Student: The target is a tail fiber protein from Pseudomonadota, with this sequence: MQSIETHETNPSVDDNSVTLDTPISRGKTTINTLNLRKPQSGELRGVQLIELLNMDVATLIKILPRITSPSITAPEAAGMDPADLLACGSKISAFLLQKSVKTDVCLVA

The binder is an antibody Fv, and its starting sequences are: VH: QVQLVQSGAEVKKPGSSVKVSCKASGGSFRTSVINWVRQAPGQGLEWMGGILPVISDINYAQKFQGRVTITADKSTSTAYMELSSLRSEDTAVYYCARIQITFGTKLHIEIVWGQGTTVTVSS VL: QSVLTQPPSASGTPGQRVTISCSGSSSIIGLFSINWYQQLPGTAPKLLIYDNNKRPSGVPDRFSGSKSGTSASLAISGLQSEDEADYYCAAQHVALALWVFGGGIKLTVL

The predicted pose of the binder on its target:
């Protein structure tokens, strides 16, 4: 019997990683995986919800620095491979749409 | 040019399962969304579910949750839909539909339908 | 009993402009891309309008789409006898593999 004790099937946090087809270079190191989290209302500042849900590239470049771990920069987001950008946009849309469908809740506090 | 070719017609008995294939060609399979839609005789279009292979994300319509399984094989660029516990009401034409996503100056979408697969459920 | 509601039928005469409606919640209509499909008997659906108001290549400009509030519309100007078909509105989210269809409307050309 493994002695691993886990409180999780933690479904949303760990499932929200994106393995990059094109890792992001930072000199000697690379970022191979981004962990995305659900944005809080303050992190949506300057971002139109409809643009984010529709995969607007400029909007994605703006939000990704705020919600990724490791935190990436706007230039790094702008240089991402299109398939990796799509993967990120899909995870973000899943966060926002599921909440919108279930609760009809405004994201502004 | 993007295309979808589906497997051939099937006749099934109630209680059995059917698995329909949908082979994609052209474009990038990883940046496609594959949806499954059915249409019973004289009825409207009914979405069953879809898959985004780039992250293996799958969504099912609530009506089919528990009976439908959608998968994708990236190595063959083929999506599958399996519907279990078949009933006579599942007699329909089953379509796959591909949404090809391309990022350029703006987001570009190309939507292509497969030819349809007739599934007949009778005893 | 769809999330998107369409009247069951409509009619027009050749040369008329006909508007076909599709109703839904402000969330679905506002947040999703609206598509319109034409279906002739015995054939697969044909895309007429995507992303609310865009026409694919080969679709005549007499077909136009729009949306506002809780409603989406397909307008057909210069109605022709070959426009007699079933028309479906659909709402989809491109990247989330979510797609909802209206119940469809049978357009008769008199």
């Amino acid at each position: 019997m493994q002695s691993i004790e886990t409180h999780e099937t933690n479904p949303s946090v760990d499932d929200n990683s994106v393995t990059l087809d094109t890792p992001i270079s930072r000199g000697k190191t690379t970022i191979n995986t981004l962990n995305l989290r659900k944005p809080q209302s303050g992190e949506l500042r300057g971002v139109q919800l409809i643009e984010l849900l529709n995969m607007d590239v400029a909007t994605l470049i703006k939000i990704l620095p705020r919600i990724t771990s490791p935190s990436i920069t706007a230039p790094e987001a702008a240089g991402m491979d299109p398939a990796d950008l799509l993967a990120c946009g899909s995870k973000i849309s899943a966060f926002l749409l599921q909440k919108s469908v279930k609760t009809d809740v405004c994201l502004v506090a | 040019q993007v295309q979808l070719v589906q497997s051939g017609a099937e006749v099934k008995k109630p209680g059995s399962s059917v698995k329909v294939s949908c082979k994609a060609s052209g474009g990038s399979f990883r940046t496609s969304v594959i949806n499954w839609v059915r249409q019973a005789p004289g009825q409207g279009l009914e979405w069953m579910g879809g898959i985004l292979p780039v992250i293996s994300d799958i969504n099912y319509a609530q009506k089919f949750q528990g009976r439908v399984t959608i998968t994708a094989d990236k190595s063959t660029s083929t999506a599958y839909m399996e519907l279990s516990s078949l009933r006579s009401e599942d007699t329909a034409v089953y379509y796959c539909a591909r949404i090809q996503i391309t990022f350029g100056t703006k987001l570009h979408i190309e939507i292509v339908w497969g030819q349809g697969t007739t599934v007949t459920v009778s005893s | 009993q769809s999330v998107l509601t369409q009247p069951p039928s409509a009619s027009g005469t050749p040369g008329q402009r006909v508007t076909i409606s599709c109703s839904g919640s402000s969330s679905i209509i506002g947040l999703f891309s609206i598509n319109w499909y034409q279906q002739l008997p015995g054939t697969a659906p044909k895309l007429l309008i995507y992303d609310n108001n865009k026409r694919p290549s080969g679709v005549p400009d007499r077909f136009s789409g729009s949306k506002s509030g809780t409603s989406a519309s397909l307008a057909i100007s210069g109605l022709q006898s070959e426009d007699e078909a079933d028309y479906y509105c659909a709402a989809q989210h491109v990247a989330l593999a979510l797609w909802v269809f209206g119940g469809g409307i049978k357009l008769t050309v008199l």

With residues numbered sequentially along each chain, how does this design sit on the target?

Tutor: All structures and binding effects here are computed predictions, not laboratory measurements. The antibody meets a mostly helical surface. In CDR-H3, heavy F103 rests on a nonpolar patch formed by target V57, P82 and L86. Heavy V54 and I55 in CDR-H2 cover target A87, and heavy R30 forms a salt bridge with target D21. In CDR-L3, light H93 hydrogen-bonds to the backbone of target L53, light A95 meets target M55 and S90, and light L96 lies against target S93, A94 and L97.

Student: Would you expect heavy I55V + heavy F103N + light S33T to loosen the binder's hold?

Tutor: Yes, the predicted hold loosens. Heavy V55 keeps isoleucine's contacts with target A87 and K91, and light T33 in CDR-L1 now grazes target N54. Heavy N103, however, leaves the nonpolar patch, and the pose shifts. Losing the ring is a plausible cause, though this variant does not isolate it.

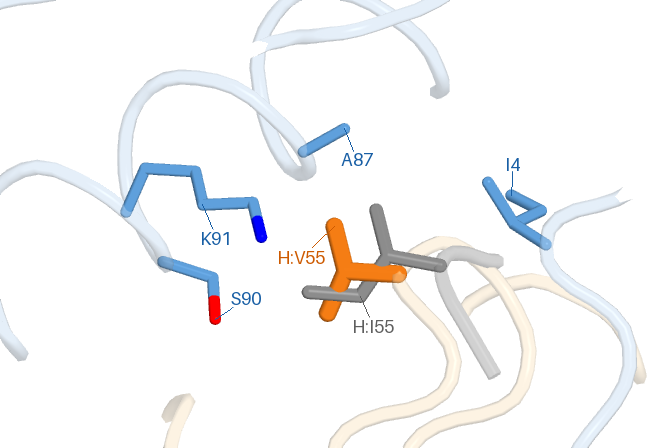
Heavy I55V near target A87 and K91, with the old binder laid onto the new pose, the old side chain gray, the new one orange and target residues blue. In every panel, a dashed line is a polar contact in that particular model; some don't hold up in repeat predictions, and the text doesn't count them.

Student: Say whether heavy F103Y hurts or helps predicted binding.

Tutor: Neither. Tyrosine keeps the contacts with target V57, P82 and L86, reaches L85, and hydrogen-bonds to the backbone of M55. The new bond may only repay the cost of taking a hydroxyl out of water. The starting design remains the current lead.

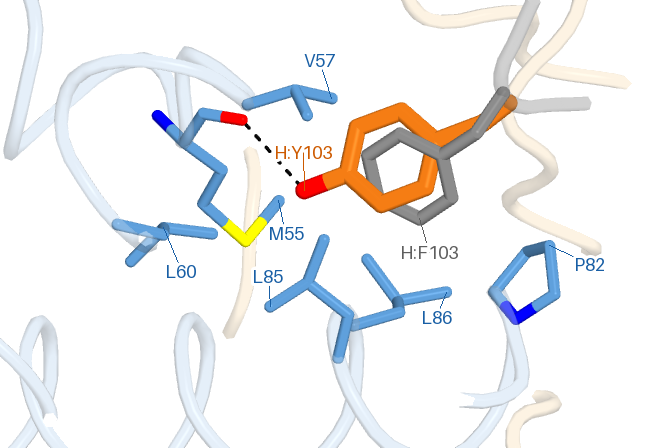
Heavy F103Y among target M55, V57, P82, L85 and L86.

Student: True or false: relative to the current lead, light H93S is predicted to favor binding.

Tutor: False; modelled binding is about the same. The shorter serine loses the hydrogen bond to target L53. The pose shifts, with light L31 gaining target L49 and light A95 no longer pressing on target S90. Histidine's bond appears dispensable here.

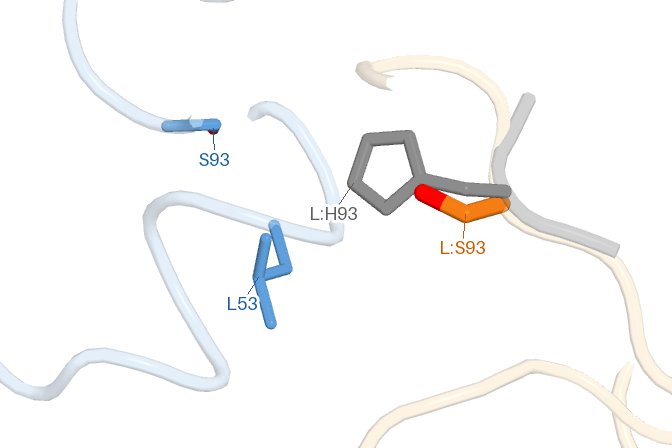
Light H93S beside target L53 and S93.

Student: Would you expect light G30I + light F32W + light L98W to weaken the hold?

Tutor: Yes, it is predicted to weaken. Originally, light G30 in CDR-L1 brushes target I50, while light F32 and L98 skim target L97. All three replacements are bulkier and might crowd the interface, but the variant cannot be placed reliably, so its contacts offer no explanation.

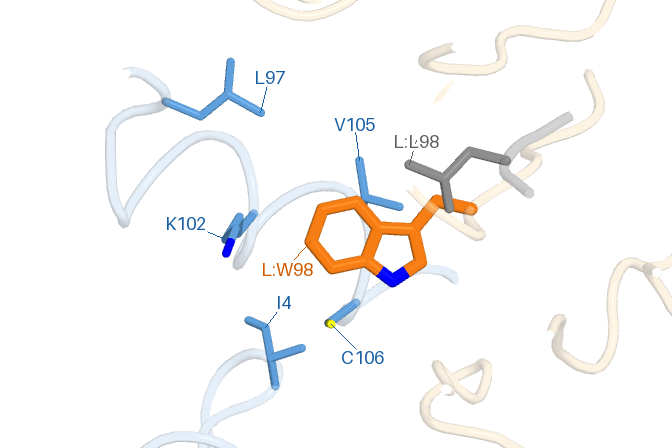
Light L98W with target L97, K102, V105 and C106.

Student: Does heavy F103R + light A95S + light L96V hurt or help?

Tutor: It hurts predicted binding badly. It puts a charge where heavy F103 meets the nonpolar patch, adds a hydroxyl near target M55, and shortens the side chain that reaches target L97. Any of these could matter, and the resulting pose is too uncertain to tell them apart.

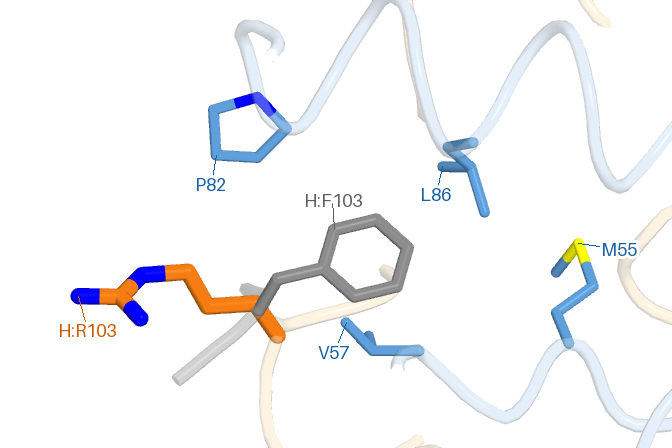
Heavy F103R with target M55, V57, P82 and L86.

Student: True or false: heavy F103N alone would favor modelled binding.

Tutor: False; it is predicted to disfavor binding. Asparagine still touches target P82 but gives up V57 and L86. With the substitution isolated, we can infer that a small polar amide is a poor replacement for a ring spanning this hydrophobic surface.

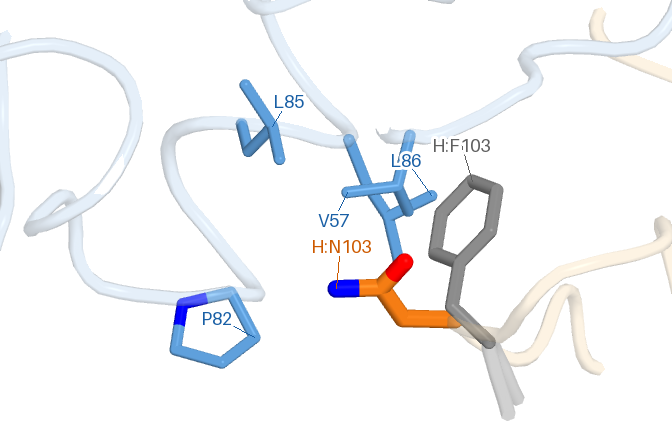
Heavy F103N near target V57, P82 and L86, with the old binder laid onto the new pose.

Student: Would you expect heavy I55D to loosen the hold?

Tutor: No, the computed hold is essentially unchanged. Isoleucine lies against target A87 and K91, whereas aspartate trades that packing for a salt bridge with K91. Lysine has both a hydrocarbon stem and a charged tip, which may be why either partner serves.

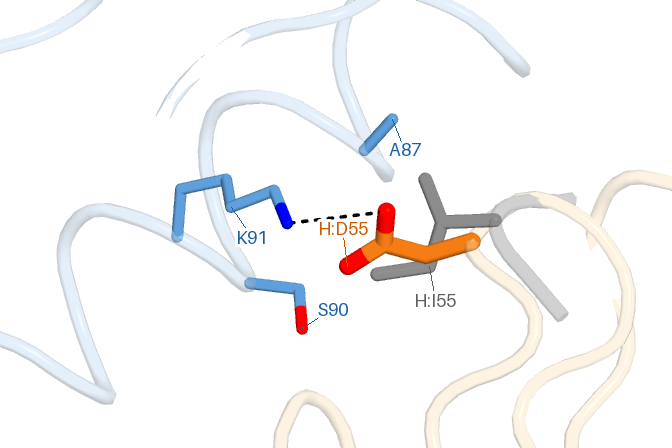
Heavy I55D near target A87 and K91, with the old binder laid onto the new pose.

Student: Say whether heavy L52S + heavy I55L + light L96N hurts or helps.

Tutor: It hurts, by prediction. Heavy S52 loses a faint contact with target S90, and heavy L55 keeps target A87 but not K91. Light N96 only skims target S90, S93 and A94, where leucine sits firmly on S93, A94 and L97. Thinner packing probably contributes, but no single substitution can be blamed.

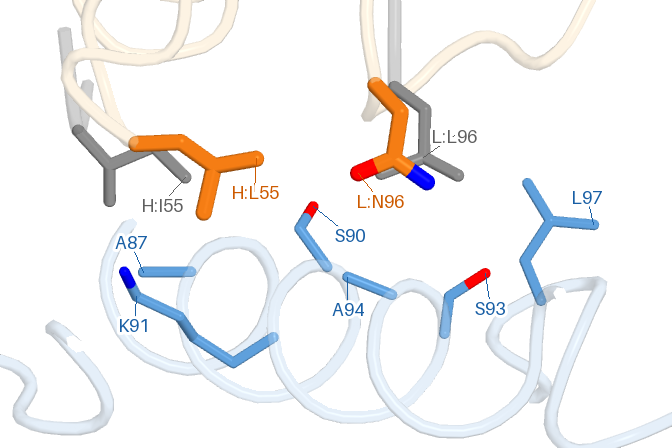
Light L96N and heavy I55L with target A87, K91, S93, A94 and L97.

Student: True or false: heavy L52A + light H93Q + light A95F would favor predicted binding.

Tutor: False; it comes out about level. Heavy A52 falls away from target S90, and light Q93 grazes target L53 without the hydrogen bond. Light F95 reaches target N54, M55 and L86 but gives up the backbone bond to S90. Gains and losses may cancel, and the starting design stays the current lead.

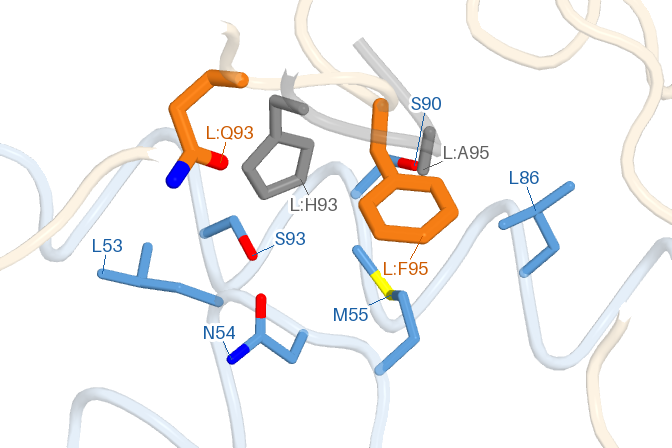
Light A95F and light H93Q with target L53, N54, M55, L86 and S90.

Student: Would you expect heavy I58T to loosen the binder's grip?

Tutor: No, the predicted grip tightens greatly, and this variant becomes the current lead. Heavy I58 in CDR-H2 has no lasting target contact, and threonine merely brushes target E8, which hardly explains so large a gain. Elsewhere, neighboring heavy D57 gains a salt bridge with target K91, and heavy T31 meets target P82. The smaller, more polar residue may act indirectly, by changing how the loop sits.

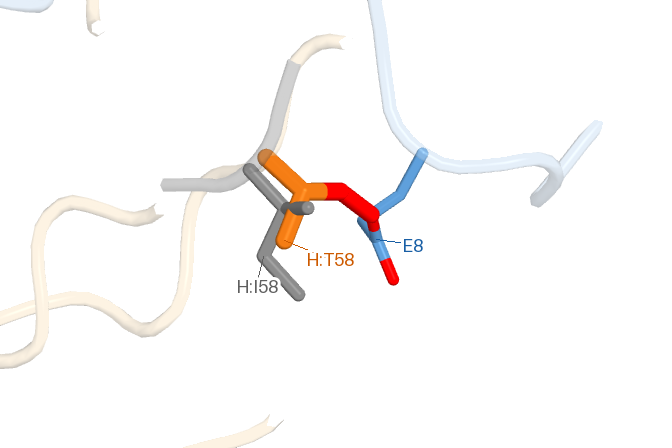
Heavy I58T and target E8, with the old binder laid onto the new pose.

Student: With heavy T58 carried forward, does light L96Q hurt or help?

Tutor: It helps modelled binding and joins the current lead. Glutamine stays on target S93 and A94, exchanging the L97 contact for a hydrogen bond to the backbone of S90. Being longer than asparagine, it may be able to pack and bond at once. Other changes could count too: heavy V54 gains target L86 and light L98 gains target K102, while heavy I55 loses its packing with target K91, light A95 its packing with target S90, and light H93 its bond to target L53.

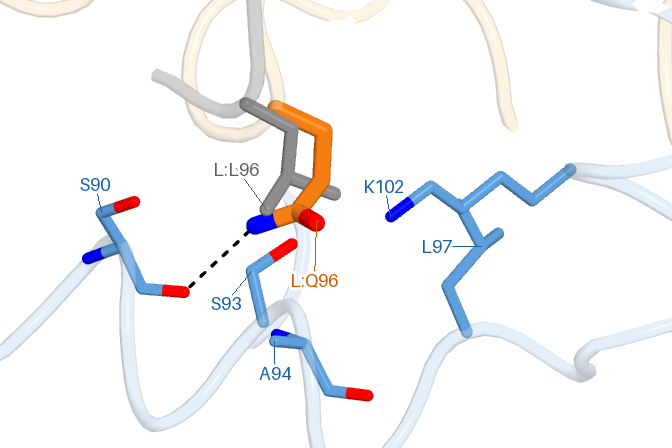
Light L96Q beside target S90, S93, A94 and L97.

Student: True or false: on this current lead, heavy F103Y would favor computed binding.

Tutor: False; here it is predicted to disfavor binding. Phenylalanine now covers target V57, P82, L85 and L86. Tyrosine loses L86 and lacks the bond to M55 that it makes in the starting design, so its hydroxyl may go uncompensated. A substitution tolerated in one background can be costly in another.

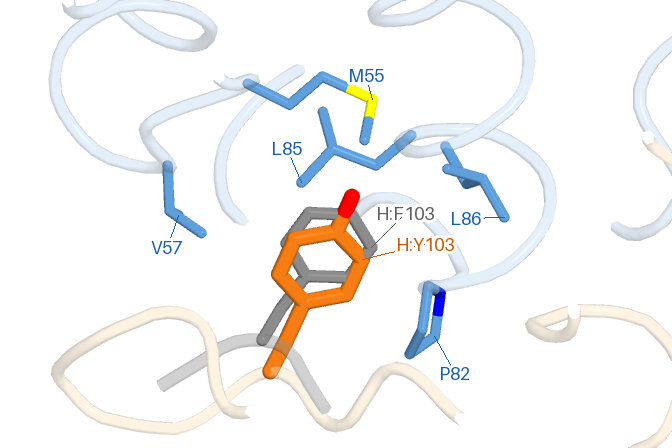
Heavy F103Y with target M55, V57, P82, L85 and L86.

Student: Would you expect heavy F103L to loosen the hold?

Tutor: Yes, the predicted hold loosens sharply. Leucine retains target V57, L85 and L86 but misses P82. Heavy T31 picks up target L86 as heavy V54 loses it, and the salt bridge from heavy D57 to target K91 disappears. Hydrophobicity alone seems insufficient; the ring's reach and flat shape probably matter.

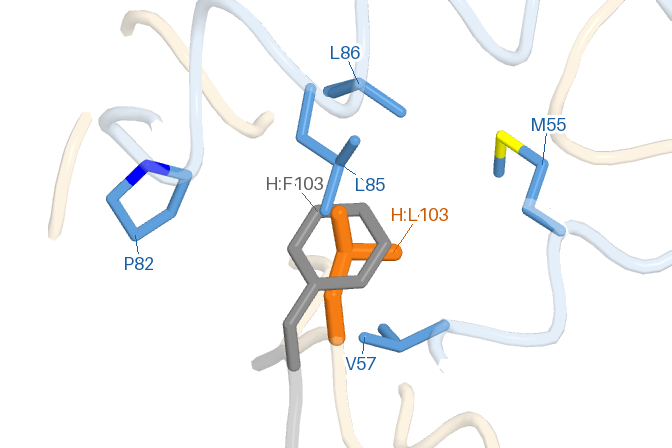
Heavy F103L among target V57, P82, L85 and L86.

Student: Say whether heavy R30K + light I28L + light H93S hurts or helps.

Tutor: It hurts computed binding. Heavy K30 in CDR-H1 preserves the salt bridge with target D21 and also touches A83. Light L28 loses faint contacts with target V101 and V105, and light S93 loses histidine's packing against target L97. The pose shifts, bringing light L31 onto target V101 and light Q96 onto target L97, but parting heavy W47 and A61 from target A109 and heavy N59 from target K102. Which substitution drives this is unclear.

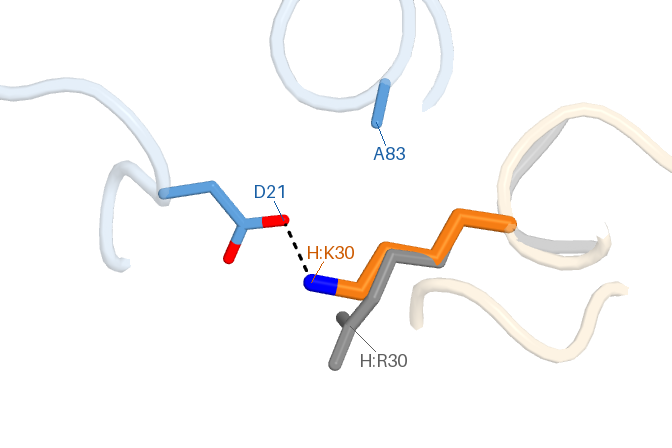
Heavy R30K beside target D21 and A83.

Student: True or false: heavy I101V + light H93F + light Q96L would favor predicted binding.

Tutor: True, and it becomes the current lead. Light F93 spans target L53, S93 and L97, where histidine rests only on L97. Restored light L96 trades the hydrogen bond to target S90 for contact with L97. Heavy V101 in CDR-H3 loses target L86, and light L98 loses target K102. Fuller nonpolar coverage of the target's leucines by CDR-L3 may outweigh the losses, but the credit belongs to the combination.

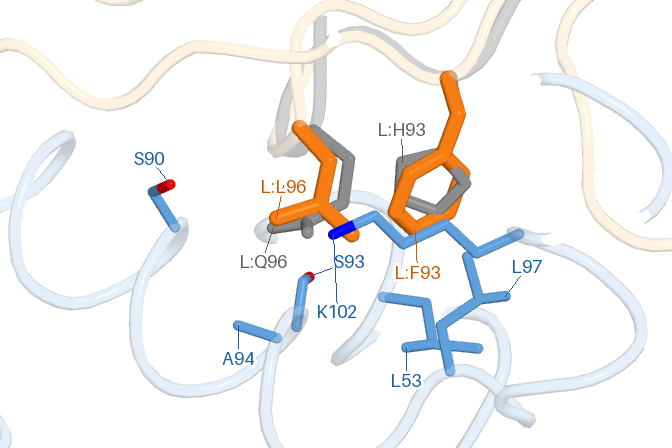
Light Q96L and light H93F with target L53, S90, S93, A94 and L97.

Student: Would you expect light A95V to weaken the hold?

Tutor: Yes, the modelled hold weakens. Valine keeps target M55 and the backbone bond to S90, and adds packing with L86 and S90. Heavy F103 and L107 gain target M55 and light L98 regains target K102, while heavy V54 loses target L86 and light L31 loses target L53. These contacts do not clearly explain the result. Nor does size alone, since phenylalanine is tolerated here in an earlier combination.

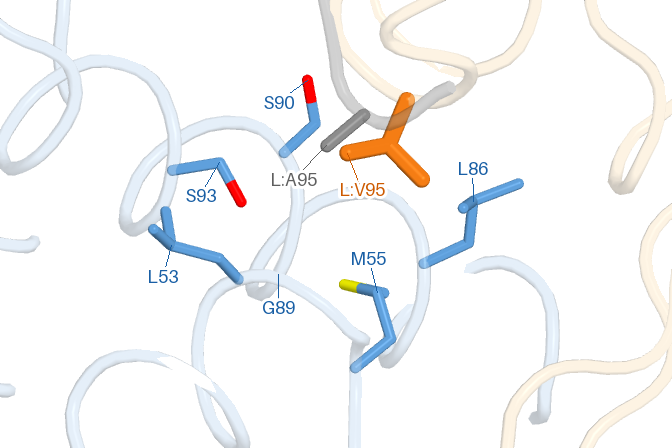
Light A95V near target L53, M55, L86 and S90.

Student: Does heavy F103T + light F93H + light L98M hurt or help?

Tutor: It hurts predicted binding severely. Heavy T103 keeps target V57 and P82 but not L85 or L86, and light H93 only grazes target L53 and S93. Light M98 holds target V105 and adds K102. There are gains elsewhere, including a salt bridge from heavy R30 to target D81, but heavy W47 leaves target C106 and A109, and heavy N59 loses its bond to target K102. Removing both phenylalanines probably costs important packing, though their shares cannot be separated.

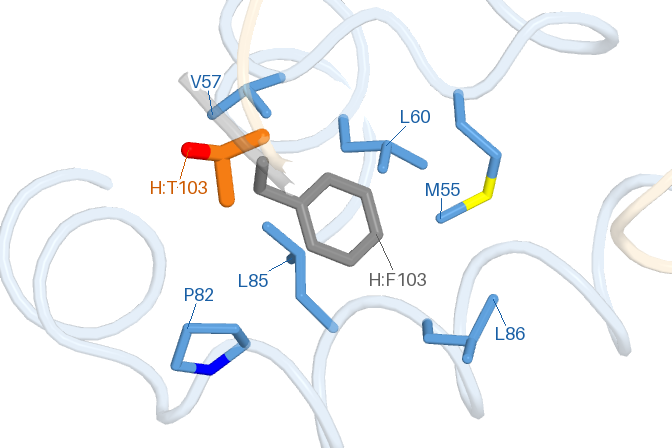
Heavy F103T with target V57, P82, L85 and L86.

Student: Which design comes out best overall?

Tutor: The one carrying heavy I58T + heavy I101V + light H93F, with light L96 back as it starts. It is predicted to bind far better than the starting design, and its interface is modelled with confidence. Its sequences are: VH: QVQLVQSGAEVKKPGSSVKVSCKASGGSFRTSVINWVRQAPGQGLEWMGGILPVISDTNYAQKFQGRVTITADKSTSTAYMELSSLRSEDTAVYYCARIQVTFGTKLHIEIVWGQGTTVTVSS VL: QSVLTQPPSASGTPGQRVTISCSGSSSIIGLFSINWYQQLPGTAPKLLIYDNNKRPSGVPDRFSGSKSGTSASLAISGLQSEDEADYYCAAQFVALALWVFGGGIKLTVL

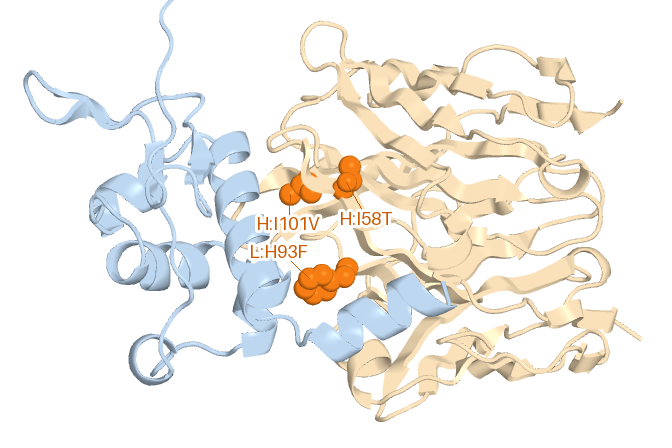
The whole final complex, with the target pale blue, the binder pale orange and side chains that differ from the start as orange spheres.

Student: What does this target want from a binder?

Tutor: The predictions favor phenylalanine at heavy 103, spanning target V57, P82, L85 and L86. They also favor threonine at heavy 58, apparently for an indirect effect, with heavy D57 paired to target K91.

In CDR-L3, the favored combination has light F93 and L96 covering target L53, S93, A94 and L97, while light A95 meets target M55 and bonds through its backbone to target S90. Glutamine is also an option at light 96, outperforming leucine in the one direct comparison. Around this core, heavy R30 supplies a positive charge for target D21, heavy N59 bonds to target K102, and framework heavy W47 rests on target C106 and A109. Heavy 55 accepts isoleucine or aspartate, at least in the starting design.

The predictions argue against smaller or more polar residues at heavy 103, where even tyrosine at best breaks even, and against valine at light 95, despite its added contacts.